Design review: a minibinder for a death-on-curing family toxin

A tryptophan on a helix near the N-terminus marks this site, alongside a hydrophobic patch and several acidic side chains. The target is a type II toxin-antitoxin system death-on-curing family toxin from Alphaproteobacteria, possibly one domain of it. All structures and binding effects here were computed, presumably as reasonable guesses, and none was measured.

Target sequence: MTRPKWLPEWLVYEVHEDQIAEHGGAAGVRDAGLLDSALARPLNAFAYGVEDIFDLAALYAAGVVKNHPFVDGNKRTGFILSELFLNANGWSLDAADDDVIASVLLLAGGEWDEQNYAAWLRENASRTAA

Starting binder: MSLRKSVKRFLKRLLKRMVNIVKKVIPDGVDIENFDIDDFDFDDDNKSEKKSLAKLFRKAADKLPPEQRKPIIWFMDVFLP

Predicted structure:
């Protein structure tokens, strides 16, 4: 098994700023410690033996969505980070925008945990051509 | 296998900024001046255009400070041959 290609921190800020510019809302980091904690989750899980790409992608989304480290745009940012992580690791998500929104709302509202979200990602992803 | 539209929009905006940086360190007359980012298709199987962009990015990365180099390297690693 190859090691995951992690999302660099600069990319996280780029995604967030882009989502604020496109959809509006207040810019900025609300809590830098919560952002650091959110971004550490997938790396910490990997260090303790979690190697499933979808489980790791779900931790990116859940960390940002649940920790709320940004002033606004946490749901959109969290989801796009999980999708970019999949893309970097050989997977493409094939889901309609309405289904994406529904999945993120379930995660944010607590109806889904990270494992539910990972299962949804797994069911809706295809391997990128080699 | 296609990227979702929202991901493509983000990646095109990022790519546009990277191409602008590359233009500043690559001499005129290189293929970068003929590269139209608005027409770049992430889903297209046209490997020639992606290979050409990758060559330009590798050349530019050697001439850039680390903070400007990192997005170019990441983009090449994930999306270019």
């Amino acid at each position: 098994m190859t090691r995951p290609k992690w999302l660099p921190e600069w990319l996280v800020y780029e995604v967030h700023e882009d989502q604020i510019a496109e959809h509006g809302g207040a810019a900025g980091v609300r809590d830098a410690g919560l952002l650091d904690s959110a971004l550490a989750r997938p790396l910490n899980a990997f260090a303790y033996g979690v190697e499933d790409i979808f489980d790791l992608a779900a931790l990116y989304a859940a960390g940002v969505v649940k920790n709320h480290p940004f002033v606004d745009g946490n749901k959109r940012t969290g989801f796009i980070l999980s999708e970019l992580f999949l893309n970097a690791n050989g997977w493409s998500l094939d889901a309609a925008d309405d289904d994406v929104i529904a999945s993120v709302l379930l995660l944010a509202g607590g109806e889904w945990d990270e494992q539910n979200y990972a299962a949804w990602l797994r069911e809706n992803a295809s391997r990128t051509a080699a | 296998m296609s990227l979702r539209k929202s991901v493509k929009r983000f990646l095109k905006r990022l790519l546009k900024r990277m191409v602008n940086i590359v233009k500043k360190v690559i001499p005129d007359g290189v293929d970068i001046e003929n590269f139209d980012i608005d027409d770049f298709d992430f889903d297209d199987d046209n490997k020639s255009e992606k290979k050409s962009l990758a060559k330009l990015f590798r050349k530019a990365a050697d001439k850039l400070p680390p903070e400007q180099r990192k997005p170019i390297i990441w983009f090449m690693d994930v999306f270019l041959p």

The 81-residue binder met the target mainly through its first and fourth helices and its N-terminal loop. Each step mutated the reference, meaning the best design so far, beginning with the starting binder.

Step 1. V7F enlarged a first-helix valine that rested against target E83. The variant was predicted to bind as well as the reference. The ring also reached target L84 and N87, but the binder shifted and its R4 lost a salt bridge to target D97, so gains and losses may have cancelled.

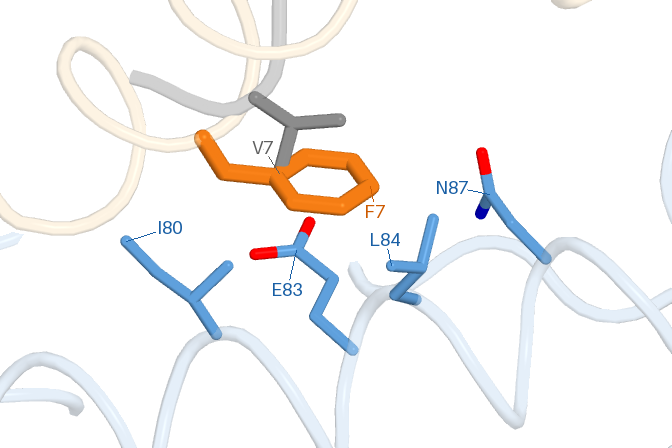
V7F near target E83, L84 and N87, with the old side chain gray, the new one orange and target residues blue. Each close-up shows one of several predicted models, with close polar atoms joined by dashes; the text follows the consensus of the predictions, so the two can differ.

Step 2. R13E reversed a first-helix charge paired with target D18 and E22, while L14Q replaced a leucine touching target W10. The computed effect on binding was close to none. Binder E13 found no steady partner and Q14 lay against target E14. Binder R9 picked up target D18, perhaps compensating.

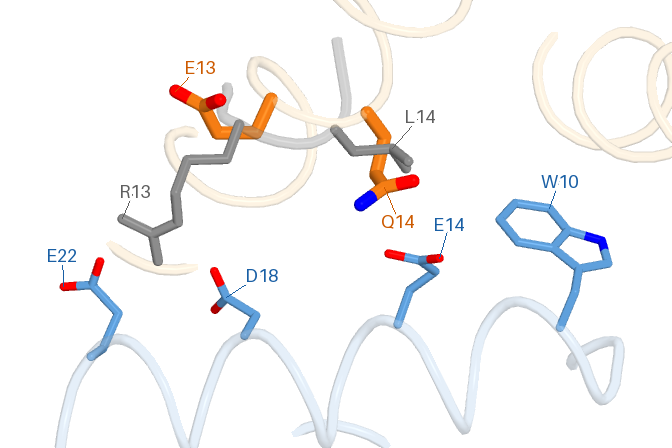
R13E and L14Q with target W10, E14, D18 and E22.

Step 3. F10Y added a hydroxyl to the first-helix ring lying on target L11, E14, V15, D18 and L84. K70W replaced a fourth-helix lysine touching target W10. Together they left the predicted hold about as it was. The tyrosine hydrogen-bonded to target E14 but left L11 and L84, possibly an even trade, and the new tryptophan only grazed target W10.

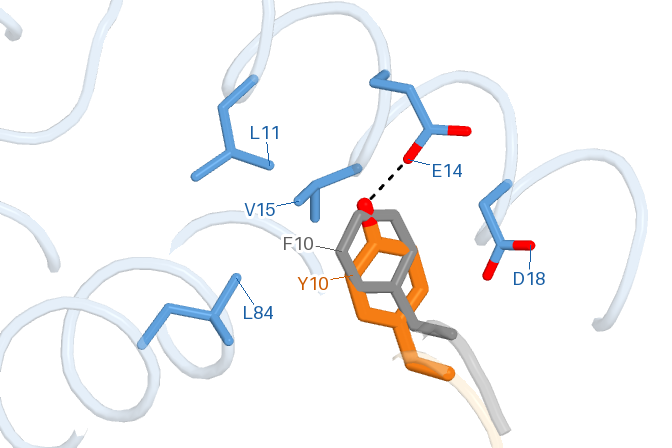
F10Y with target L11, E14, V15, D18 and L84.

Step 4. M1S and L3M altered the N-terminal loop, where M1 had lain on target S126, R127 and T128, and L3 had brushed target N87 and S92. The variant was a better predicted binder and became the reference. Both new residues made only glancing contact, although binder L11 now met target L84. These contacts did not clearly explain the gain, and neither mutation could be credited alone.

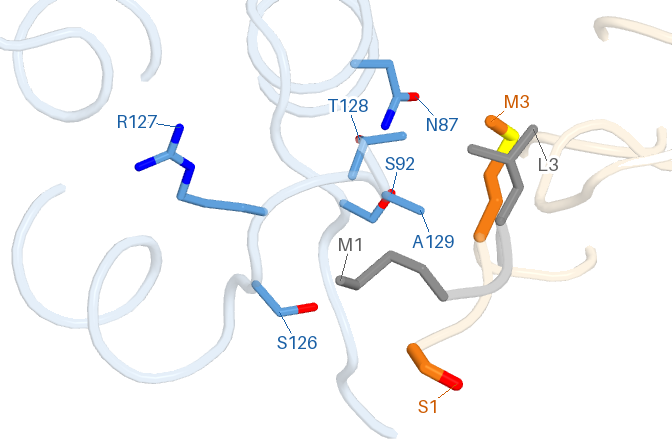
M1S and L3M with target N87, S92, S126, R127 and T128.

Step 5. R4K changed a loop arginine that touched target F79, L93 and V100 and formed salt bridges with E83 and D97. D77N neutralized a fourth-helix aspartate paired with target K5. Binding was expected to be neither stronger nor weaker. The lysine kept the D97 bridge and hydrogen-bonded to target E83 and A95, while the asparagine scarcely reached target K5, suggesting that this second charge pair was dispensable.

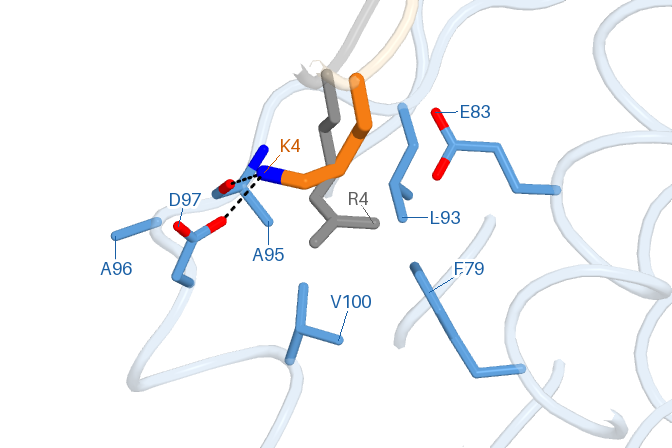
R4K with target F79, E83, A95, D97 and V100.

Step 6. R4F put a ring in place of the arginine bridging target E83 and D97, and R13K shortened the one bridging target D18 and E22. The modelled hold loosened. The binder shifted, its F4 had no steady contact, and its K13 kept only target D18. Since position 13 had tolerated charge reversal in step 2, the ring was the likelier cause, though it was not tested alone.

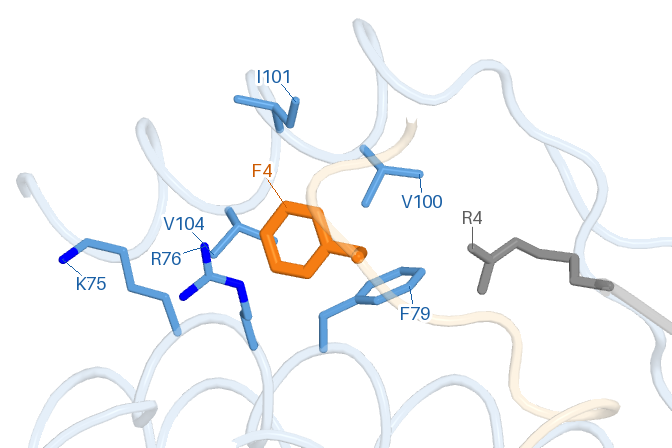
R4F with target R76, F79 and V100, the old binder laid onto the new pose.

Step 7. W74I replaced the fourth-helix tryptophan nestled against target P8, W10 and L11. The variant was predicted to be a far worse binder than the reference. Isoleucine still touched target P8 and W10 but missed L11, and binder D77 lost its bridge to target K5. A short, branched side chain probably could not cover this patch as the broad indole had.

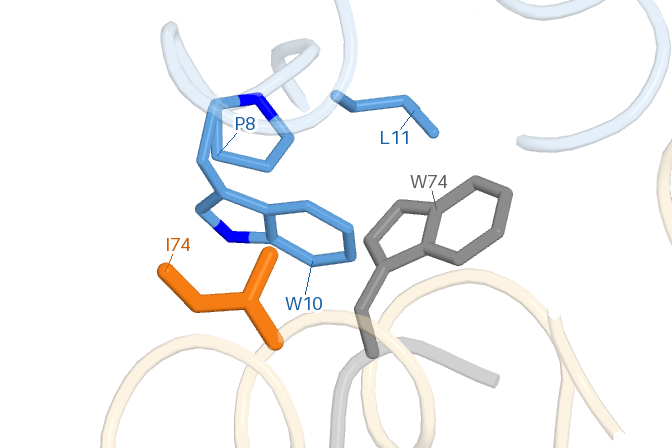
W74I with target P8, W10 and L11.

Step 8. R4S removed the arginine bridging target E83 and D97, and F10L trimmed the ring spanning target L11, E14, V15, D18 and L84. The expected effect was little change in binding. Serine hydrogen-bonded to target E83, and leucine stayed on target E14 and V15. A medium-sized hydrophobic residue apparently sufficed at position 10, and position 4 did not seem to need a charge.

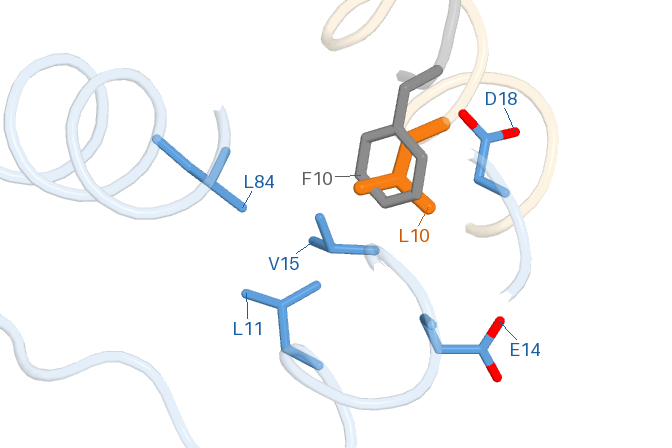
F10L with target L11, E14, V15, D18 and L84.

Step 9. W74I, at the residue covering target P8, W10 and L11, was combined with D77L, at the aspartate paired with target K5. The predicted hold became much looser. No reliable bound arrangement emerged, so new contacts could not be read. Step 7 suggested that losing the tryptophan could account for much of this.

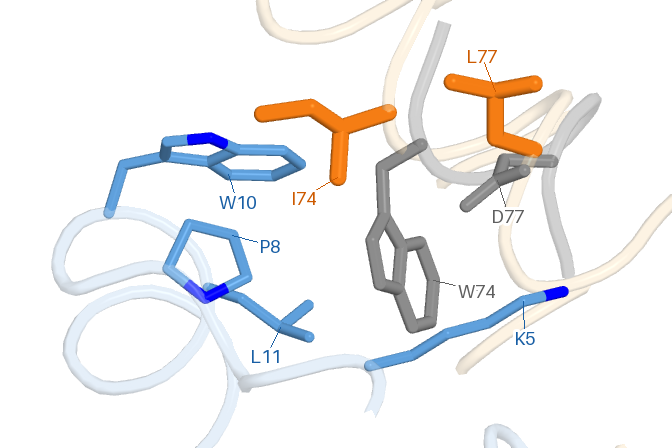
W74I and D77L with target K5, P8, W10 and L11.

Step 10. F10N put a small amide in place of the ring lying across target L11, E14, V15, D18 and L84. The variant was a far poorer predicted binder. Asparagine touched only target V15. Since tyrosine and leucine had been tolerated in paired mutations, the position probably needed nonpolar bulk rather than phenylalanine itself.

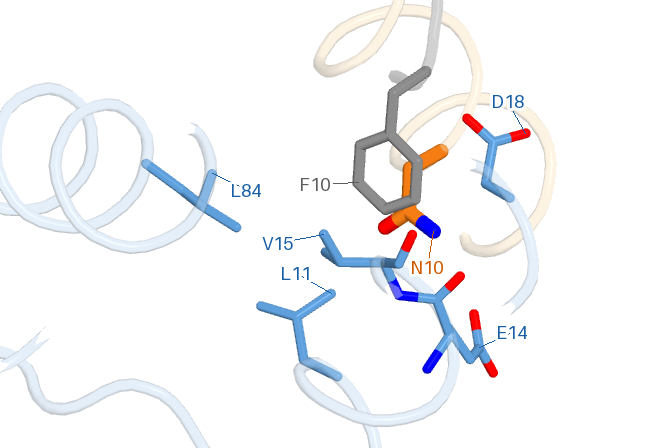
F10N with target L11, E14, V15, D18 and L84.

Step 11. P71K replaced a fourth-helix proline touching target W10. Binding was expected to strengthen, and this variant became the reference. Lysine kept that contact, while binder W74 gained packing on target L7 and a hydrogen bond to the backbone of target W6. Binder D77 loosened from target K5. Removing a proline may have let the helix seat its tryptophan better, though those new contacts had also appeared in step 5 without benefit.

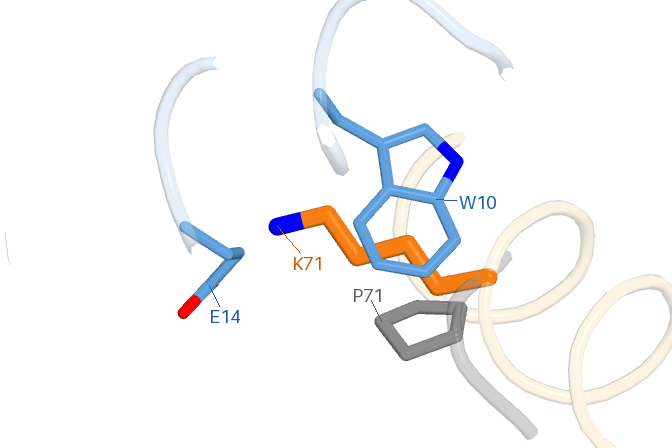
P71K with target W10 and E14.

Step 12. R4K and D77N were repeated on the new reference, where R4 still bridged target E83 and D97, and D77 only grazed target K5. The modelled hold stayed as it was. Lysine again paired with target D97 and hydrogen-bonded to E83 and A95, apparently an adequate substitute, while asparagine remained marginal.

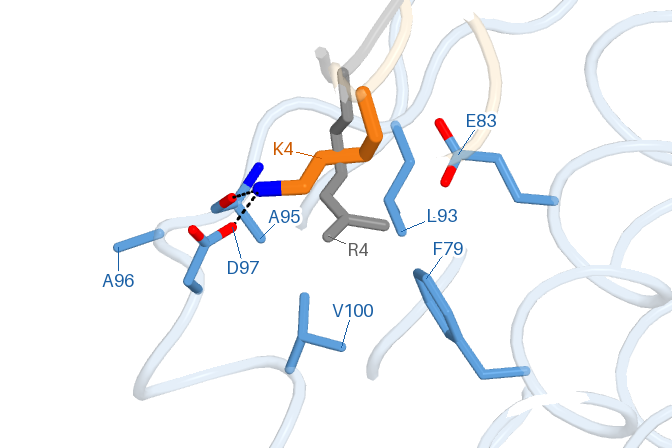
R4K with target F79, E83, A95, D97 and V100.

Step 13. S1R lengthened the terminal residue, which brushed target S92, S126 and R127. L11F enlarged a first-helix leucine just reaching target L84. The variant was predicted to bind far worse than the reference. Arginine met target S126 and the backbone of A129, and phenylalanine settled on target L84, but binder W74 lost target L7 and binder R4 lost target V100. Crowding by the ring or repulsion from target R127 was plausible, but the two mutations were not separated.

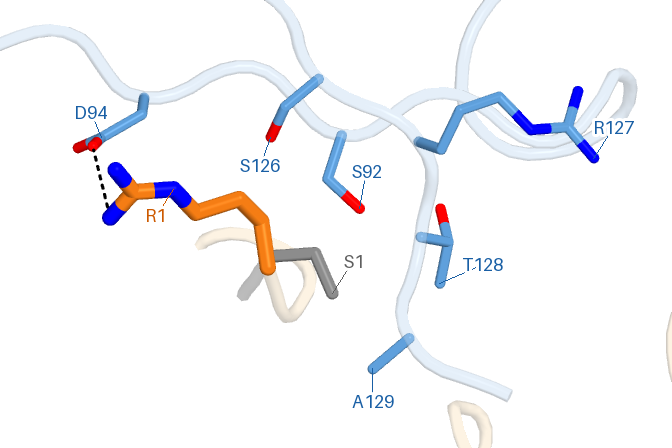
S1R with target S92, S126, R127 and A129.

Step 14. R4N shortened the arginine bridging target E83 and D97, and F79S removed a fourth-helix ring lightly touching target L84 and N87. The predicted effect was weaker binding. Asparagine kept only target E83, serine had no steady contact, and binder W74 lost its hydrogen bond to target W6. Because serine had been tolerated at position 4, losing the ring may have mattered more, although that remained unproven.

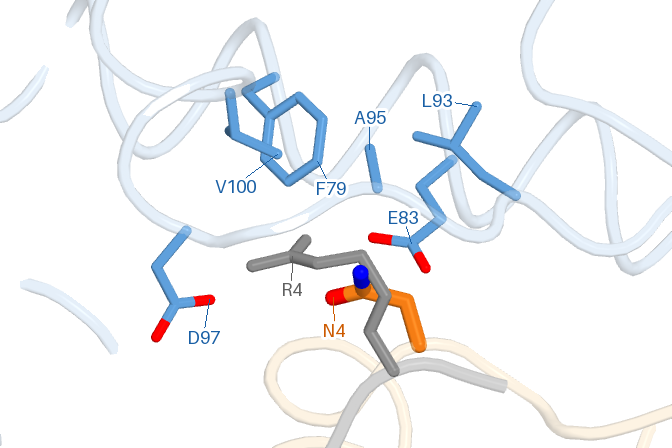
R4N with target F79, E83, D97 and V100.

Step 15. R4M removed the charge paired with target E83 and D97, while K71R changed the lysine resting on target W10. The expected hold was essentially unchanged. Methionine lay along target L93, D94, A95 and V100, perhaps replacing salt bridges with packing. The new arginine kept target W10 and added a bridge to target E14.

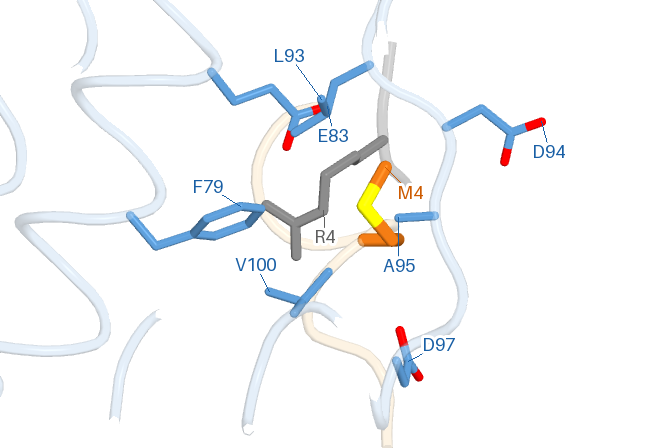
R4M with target L93, D94, A95, D97 and V100, the old binder laid onto the new pose.

Step 16. V78I extended a fourth-helix valine touching target A88. The variant was modelled to bind as well as the reference. Isoleucine kept A88 and also reached target K5, an addition probably too small to matter.

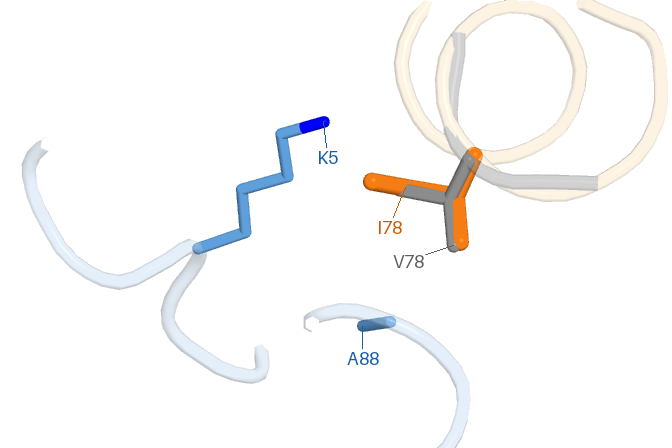
V78I with target K5 and A88.

The best design came from step 11 and carried M1S, L3M and P71K. It was predicted to bind better than the starting binder, with a confidently modelled interface.

Final binder: SSMRKSVKRFLKRLLKRMVNIVKKVIPDGVDIENFDIDDFDFDDDNKSEKKSLAKLFRKAADKLPPEQRKKIIWFMDVFLP

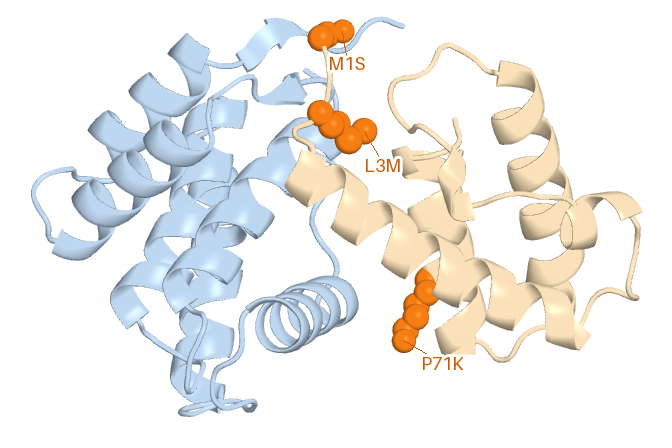
The final complex, with the target pale blue, the binder pale orange and side chains differing from the start shown as orange spheres.

Overall, the predictions favored two hydrophobic anchors on the binder: tryptophan at 74, covering target L7, P8, W10 and L11, and a sizeable, largely nonpolar residue at 10, over target E14 and V15. They disfavored isoleucine at the first and asparagine at the second. Beside target W10, they preferred lysine to proline at binder position 71 and accepted arginine in a paired mutation. They also favored S1 with M3 in the binder's loop.

Charge pairs looked more negotiable. Binder R9, R13 and R17 complemented target E14, D18 and E22, but the bridges from binder positions 4, 13 and 77 could each be given up in some variant without a predicted cost. Position 4 accepted arginine, lysine, serine or methionine. The combinations the predictions argued against were S1R with L11F, R4F with R13K, and R4N with F79S.